# Tuning a minibinder against a Burkholderiales thioredoxin domain

The target is a thioredoxin domain-containing protein from Burkholderiales, and the binder is a helical miniprotein of 63 residues.

Target sequence: MRPLITAFLFFISLSAAAQPARLNGNTLDGQRFSLEALRGKVVMLFFWNTDCTPCIQKMPELRANAAGWRGKPFELVLISTDRERANALAYLQTLKQIEKNGPPMPALWAGDLTFSAPLAAPATVPLTLVIDVKGAVVARHAGRIAPEAWDDVAGLLP

Starting binder: NEYRERVEFYKSAMEKTVKQMREAGQDSPRQIERALNIIVAHFTFDNGPDPELEAVKARYLAQ

The site is mostly helical, spanning the target's I56 to A64 and A86 to I98, with loop residues such as T50, D51, E84 and K100 around it. Below, residues numbered 50 or higher are the target's, and lower numbers are the binder's. Every structure and every effect on binding comes from computation, not experiment.

## Step 1: R30K

R30, on the binder's second helix, forms a salt bridge with the target's D51. Benchmarked against the starting design, R30K ranks about equally for predicted binding. Lysine keeps the bridge, so either positive side chain seems to serve. R30 stays.

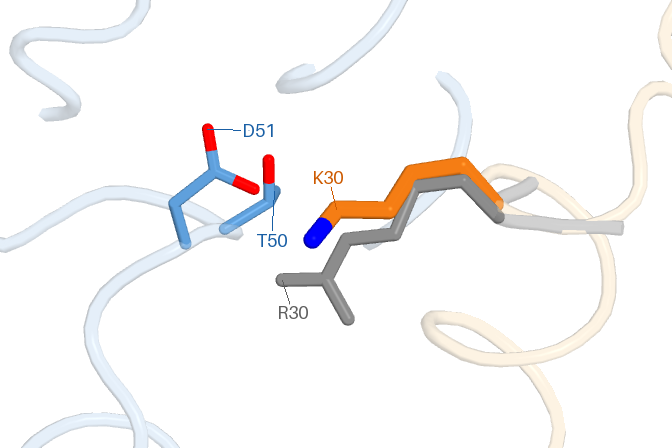
R30K beside the target's T50 and D51, with the old side chain gray, the new one orange and target residues blue. Only one of the repeated predictions is pictured each time, with dashes for its possible hydrogen bonds; the text counts only contacts that most of the models share.

## Step 2: T17M

T17, on the first helix, only grazes the target's T94 and Q97. If the binder takes on T17M, the complex is predicted to form about as readily. Methionine lies against Q93, T94 and Q97, but the extra contact brings no clear benefit, and T17 is kept.

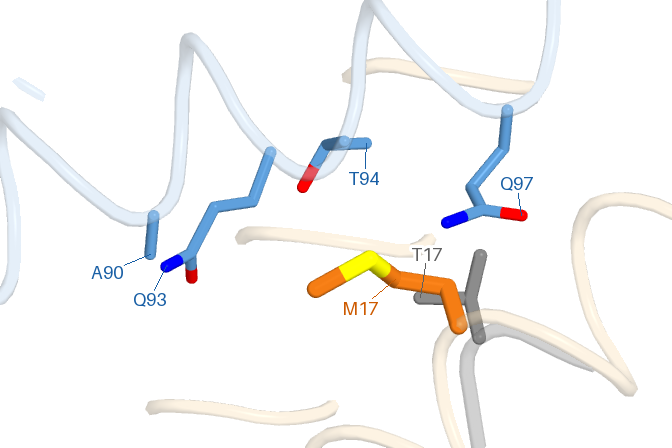
T17M with the target's A90, Q93, T94 and Q97.

## Step 3: A13S

A13, also on the first helix, rests against the target's Q97. The computed verdict on A13S is reduced binding. Serine keeps that contact and adds a hydrogen bond to the Q97 backbone, which may not repay the cost of taking a hydroxyl out of water. Alanine stays.

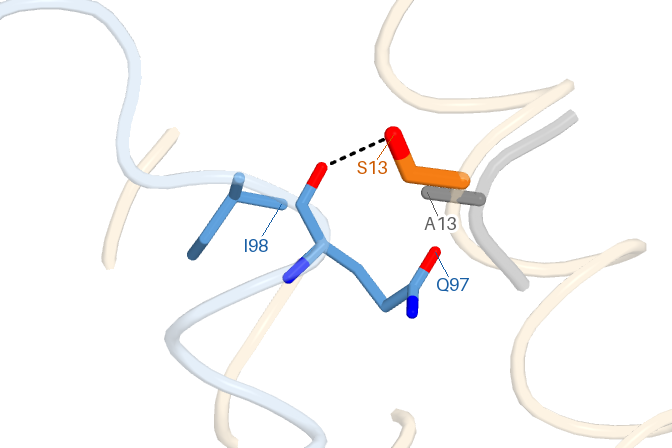
A13S near the target's Q97 and I98.

## Step 4: I38F

I38, on the second helix, sits among the target's I56, Y91 and T94. Swap in I38F and the design is predicted to be a far weaker binder. The ring reaches M59 and L95 as well, while the binder's H42 shifts from L95 to M59. Phenylalanine is probably too bulky here, and it is dropped.

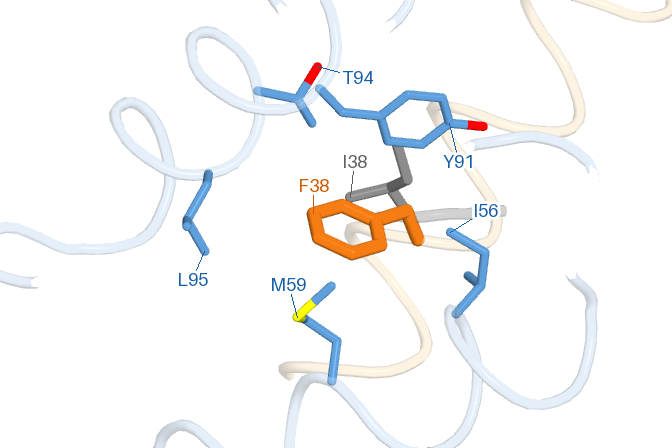
I38F among the target's I56, M59, Y91, T94 and L95.

## Step 5: I39F

Next door, I39 leans on the target's T94 and I98. In the I39F variant, predicted recognition of the target is poorer. Phenylalanine touches the same residues, but the binder's F9 loses I98, and A13 and Q20 lose Q97. The ring may be nudging the first helix away, and I39 stays.

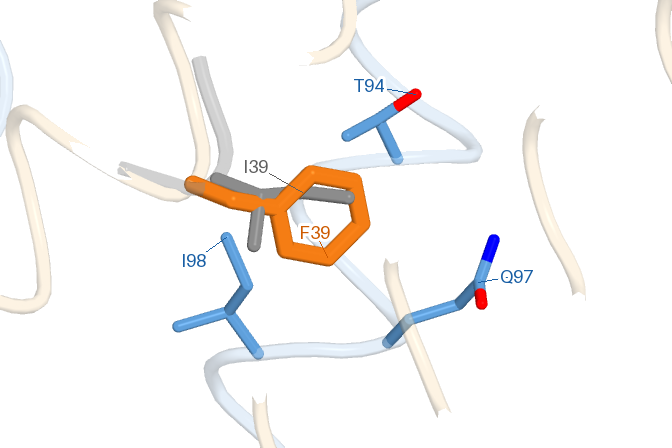
I39F with the target's T94, Q97 and I98.

## Step 6: K16R/Q26R

K16, on the first helix, just brushes the target's Q97, and Q26, in the binder's loop, has no lasting contact. With K16R/Q26R, the modelled complex seems more tightly bound.

R16 hydrogen-bonds to Q97, including its backbone, and R26 hydrogen-bonds to Q93. Arginine's reach and hydrogen-bond donors plausibly suit these glutamines, though the credit cannot be split between the mutations. Both carry forward.

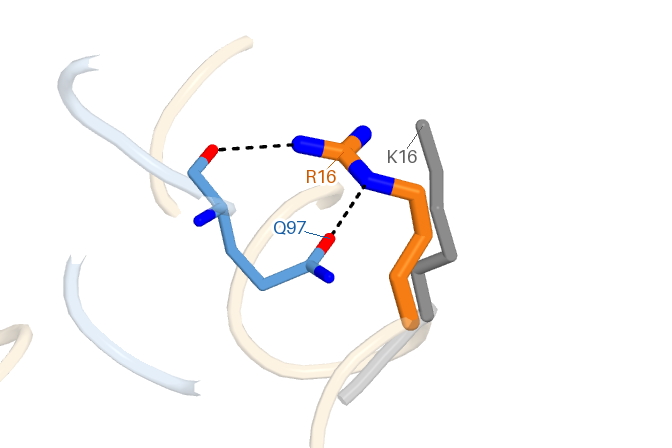
K16R beside the target's Q97.

## Step 7: F9N/A35I

F9, on the first helix, covers the target's I98, while A35, on the second, barely reaches T94. Against the best design so far, F9N/A35I ranks far lower for predicted binding.

N9 makes no stable contact, and I35 meets A90. New hydrogen bonds appear elsewhere, but R16 loses the Q97 backbone, R26 loses Q93 and I38 loses T94. The binder seems to sit differently, and neither mutation is kept.

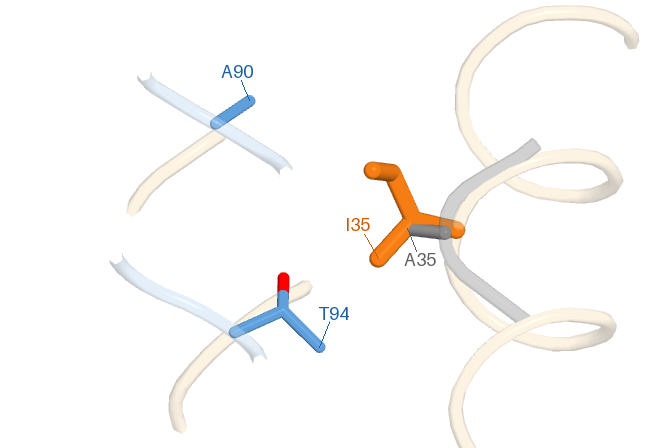
A35I near the target's A90 and T94.

## Step 8: F45Y

F45, late in the second helix, lies across the target's P60, E61 and A64. If it becomes tyrosine, the complex is expected to form about as readily. The contacts are the same, suggesting that the ring does the work and the hydroxyl adds little. F45 remains.

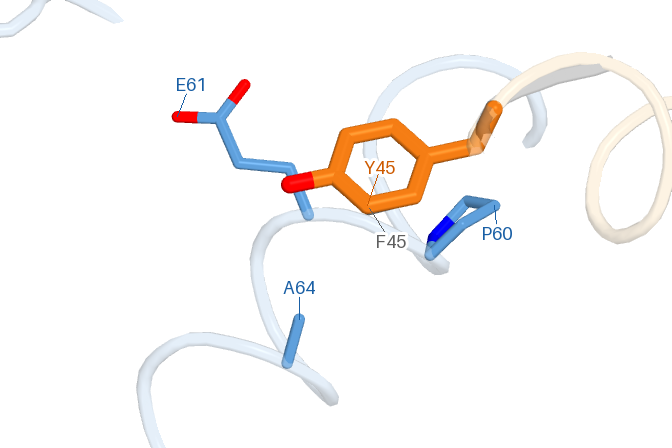
F45Y over the target's P60, E61 and A64.

## Step 9: R16Y

R16 holds the target's Q97 through hydrogen bonds. The computed verdict on R16Y is greatly reduced binding. Tyrosine merely rests on Q97, A13 and Q20 lose their hold on it, and R26 lets go of Q93. A stiff ring apparently cannot support this polar network, so arginine stays.

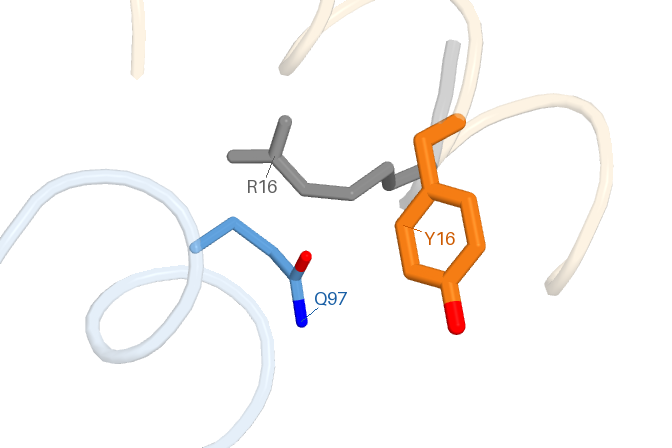
R16Y beside the target's Q97.

## Step 10: H42L

H42, on the second helix, nestles against the target's P60, L95 and I98. Swap in H42L and the binder is predicted to end up weaker. Leucine keeps these contacts, and A13 even gains I98, so packing does not explain the drop. The position may want a polar group, and H42 is retained.

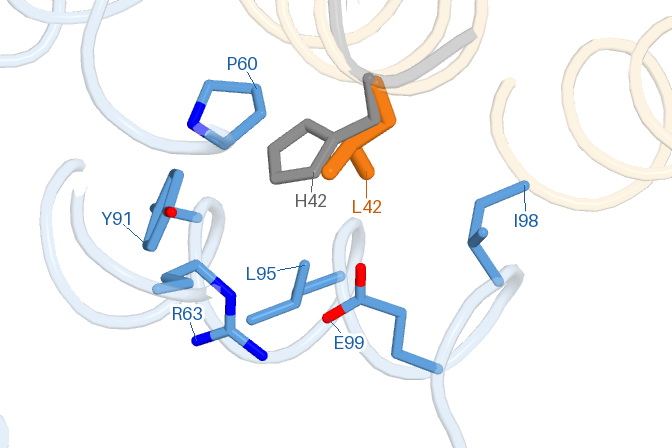
H42L with the target's P60, R63, Y91, L95, I98 and E99.

## Step 11: F9M/A35I

Once more, F9 starts on the target's I98 and A35 just touches T94. In the F9M/A35I variant, predicted recognition is far poorer than in the best design so far.

M9 finds no lasting partner, I35 meets A90, and R16, R26 and I38 suffer the same losses as in step 7. That casts suspicion on the shared, branched isoleucine, although both variants also remove F9. The pair is discarded.

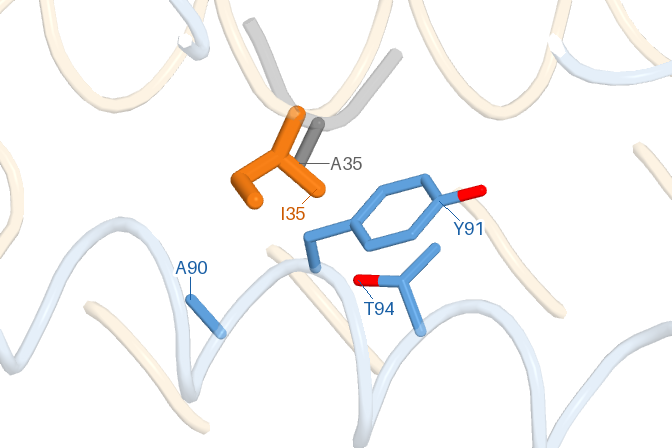
A35I near the target's A90, Y91 and T94.

## Step 12: Q20F/R26K/I39P

Q20, on the first helix, hydrogen-bonds to the target's Q97, R26 bonds to Q93, and I39 contacts T94 and I98. With Q20F/R26K/I39P, the modelled complex seems much more loosely bound.

F20 moves onto A90 and Q93, K26 pairs with E84, and P39 keeps only T94. A13 and R16 also lose contacts with Q97. A helix-disrupting proline is a likely culprit, but its effect is not isolated. None of these is kept.

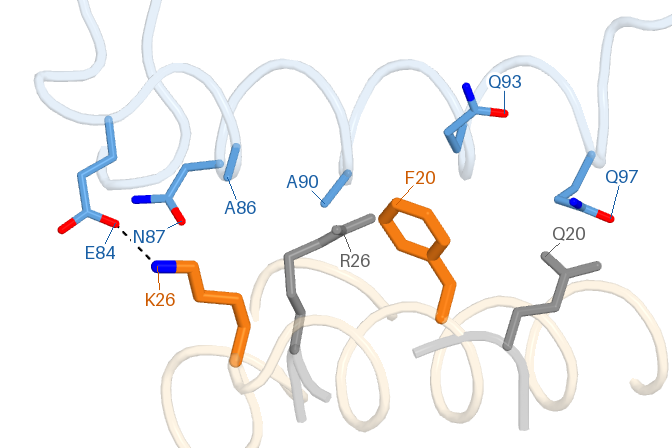
R26K and Q20F with the target's E84, A86, N87, A90, Q93 and Q97.

## Step 13: Q31N

Q31, early in the second helix, has no persistent contact with the target. Benchmarked against the best design so far, Q31N ranks higher for predicted binding. Asparagine only skims the target's N87, and R26 loses its bond to Q93, so the contacts offer no clear explanation. Q31N carries forward.

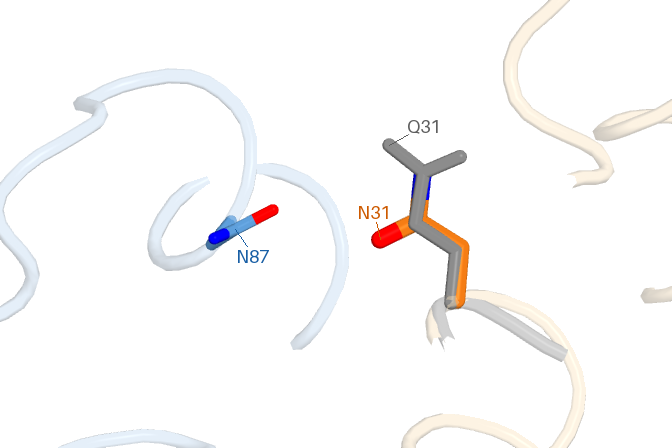
Q31N near the target's N87.

## Step 14: H42E

H42 still sits against the target's P60, L95 and I98. If the binder takes on H42E, the complex is predicted to form more readily.

Glutamate keeps that packing, forms salt bridges with R63 and K100, and adds a backbone hydrogen bond with K100. The binder's D46 now pairs with K100 too. This hydrophobic patch has a positive rim, which would explain why glutamate helps where leucine does not. H42E is adopted.

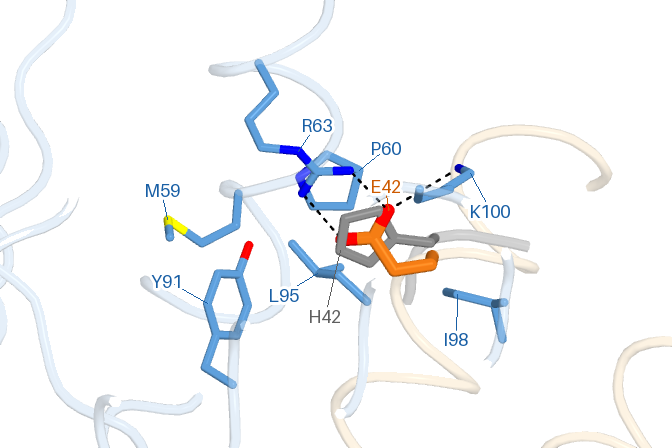
H42E among the target's M59, P60, R63, Y91, L95, I98 and K100.

## Step 15: R26Q/N37D/F45L

R26 now touches the target's A86 and hydrogen-bonds to N87. On the second helix, N37 grazes I56, and F45 spans P60, E61 and A64. The computed verdict on R26Q/N37D/F45L is sharply reduced binding.

Q26 loses contact, D37 still only grazes I56, and L45 no longer reaches A64. The bridge from D46 to K100 also goes. Losses at both ends of the interface may add up, and the set is dropped.

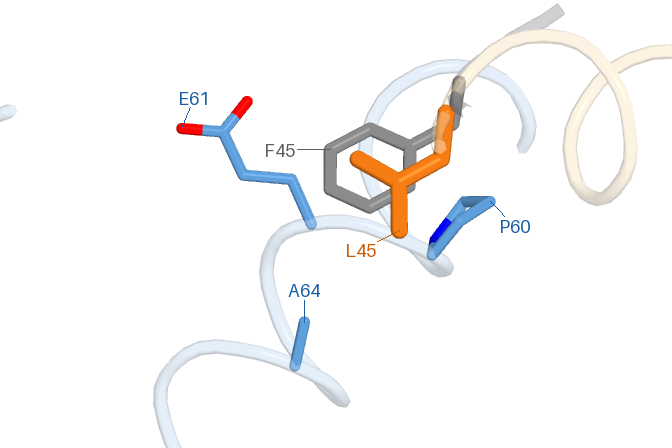
F45L over the target's P60, E61 and A64.

## Step 16: N31D/R34E

N31 skims the target's N87, while R34, a turn along the helix, lies on T50 and forms a salt bridge with D51. Swap in N31D/R34E and the design is expected to be a weaker binder.

Both new residues hydrogen-bond to N87, and E34 also bonds to T50. However, E34 puts a negative charge next to D51, and trading attraction for repulsion probably outweighs those gains. N31 and R34 stay.

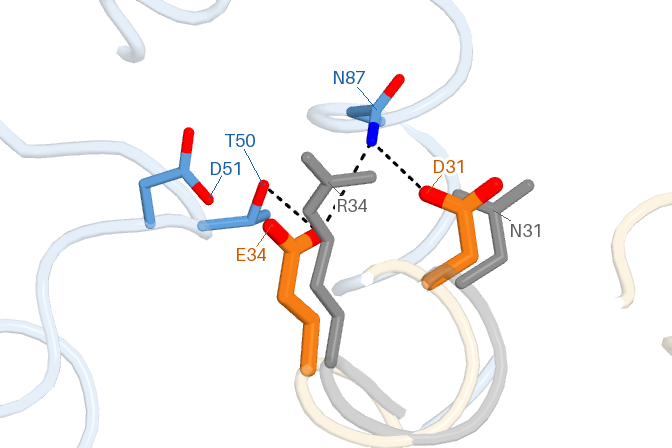
R34E and N31D with the target's T50, D51 and N87.

## Step 17: T17V/A35Q/I38V

T17 lightly touches the target's T94 and Q97, A35 barely meets T94, and I38 sits among I56, Y91 and T94. In the T17V/A35Q/I38V variant, predicted recognition improves on the best design so far.

V17 settles against T94 and Q97, and the smaller V38 keeps isoleucine's partners. Q35 rests on A90 and hydrogen-bonds to T94 and the Y91 backbone. So position 35 can hold a larger residue, perhaps if it is flexible and polar. The mutations share the credit, and all carry forward.

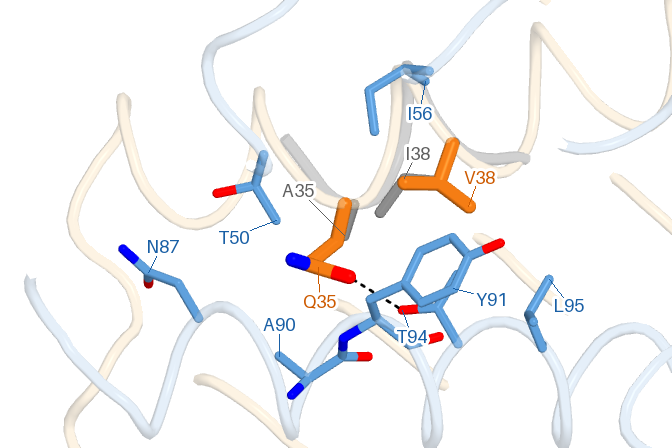
I38V and A35Q with the target's T50, I56, N87, A90, Y91, T94 and L95.

## Step 18: F9Q

F9 now contacts the target's I98 and E99. With F9Q, the modelled complex seems about as tightly bound. Glutamine hardly reaches I98, and E42 loses its packing against K100. The ring looks dispensable here, which further implicates A35I in steps 7 and 11, though the surrounding design has changed. F9 is kept.

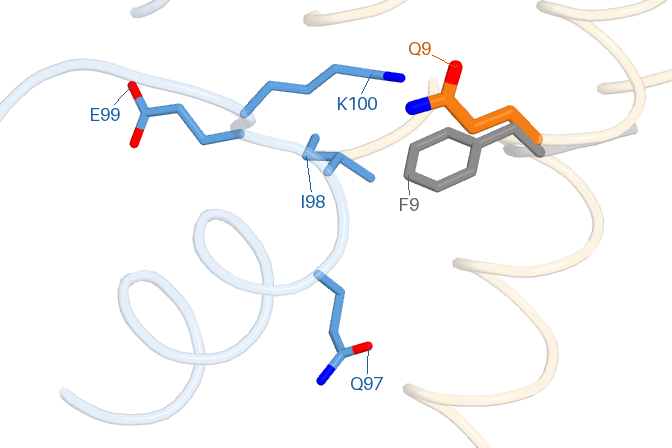
F9Q near the target's Q97, I98, E99 and K100.

## Step 19: A13Q/E42K

A13 rests on the target's Q97, and E42 lies against P60, L95 and I98 while bridging to R63 and K100. Against the best design so far, A13Q/E42K ranks lower for predicted binding.

Q13 gains hydrogen bonds with Q97, but K42 loses the salt bridges and touches only I98 and E99. The binder's F9 and Y10 also come off I98. Charge reversal beside R63 and K100 is a likely cause, though Q13 may contribute. Neither is kept.

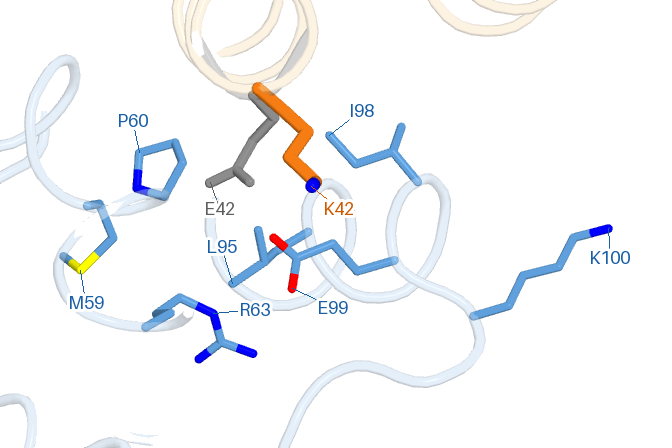
E42K with the target's M59, P60, R63, L95, I98, E99 and K100.

## The resulting design

The best design overall comes from step 17 and carries K16R/T17V/Q26R/Q31N/A35Q/I38V/H42E. Its predicted binding is far better than the starting design's, and its interface is modelled with confidence.

Final binder: NEYRERVEFYKSAMERVVKQMREAGRDSPRNIERQLNVIVAEFTFDNGPDPELEAVKARYLAQ

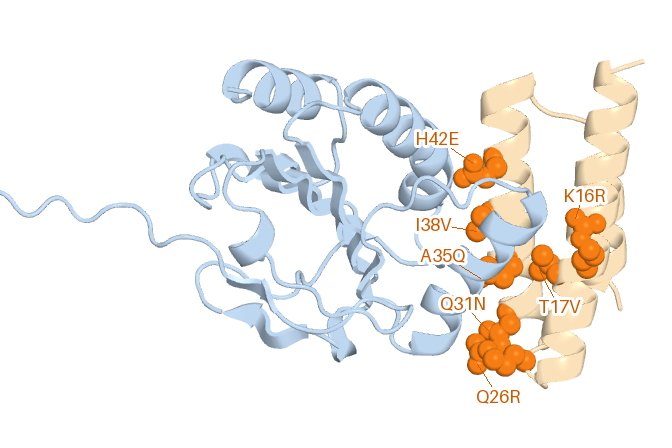
The whole final complex, with the target pale blue, the binder pale orange and side chains that differ from the start as orange spheres.

## What this target wants

The predictions favor modest aliphatic side chains at the center: valine or isoleucine at binder position 38, against the target's I56, Y91 and T94, and isoleucine at 39, against T94 and I98. Position 45 suits an aromatic ring over P60 and A64.

Around that core, they favor matched charges. Glutamate at 42 meets R63 and K100, supported by D46, while R34 and either arginine or lysine at 30 face D51. The target's Q97 is well served by R16 and Q20, with a small alanine at 13. N31 is preferred for unclear reasons, and V17, R26 and Q35 each belong to a favorable combination.

The predictions argue against phenylalanine at 38 or 39, tyrosine at 16, serine at 13 and leucine at 42. On the evidence of combined mutations, they also discourage isoleucine at 35, proline at 39 and reversed charges at 34 or 42.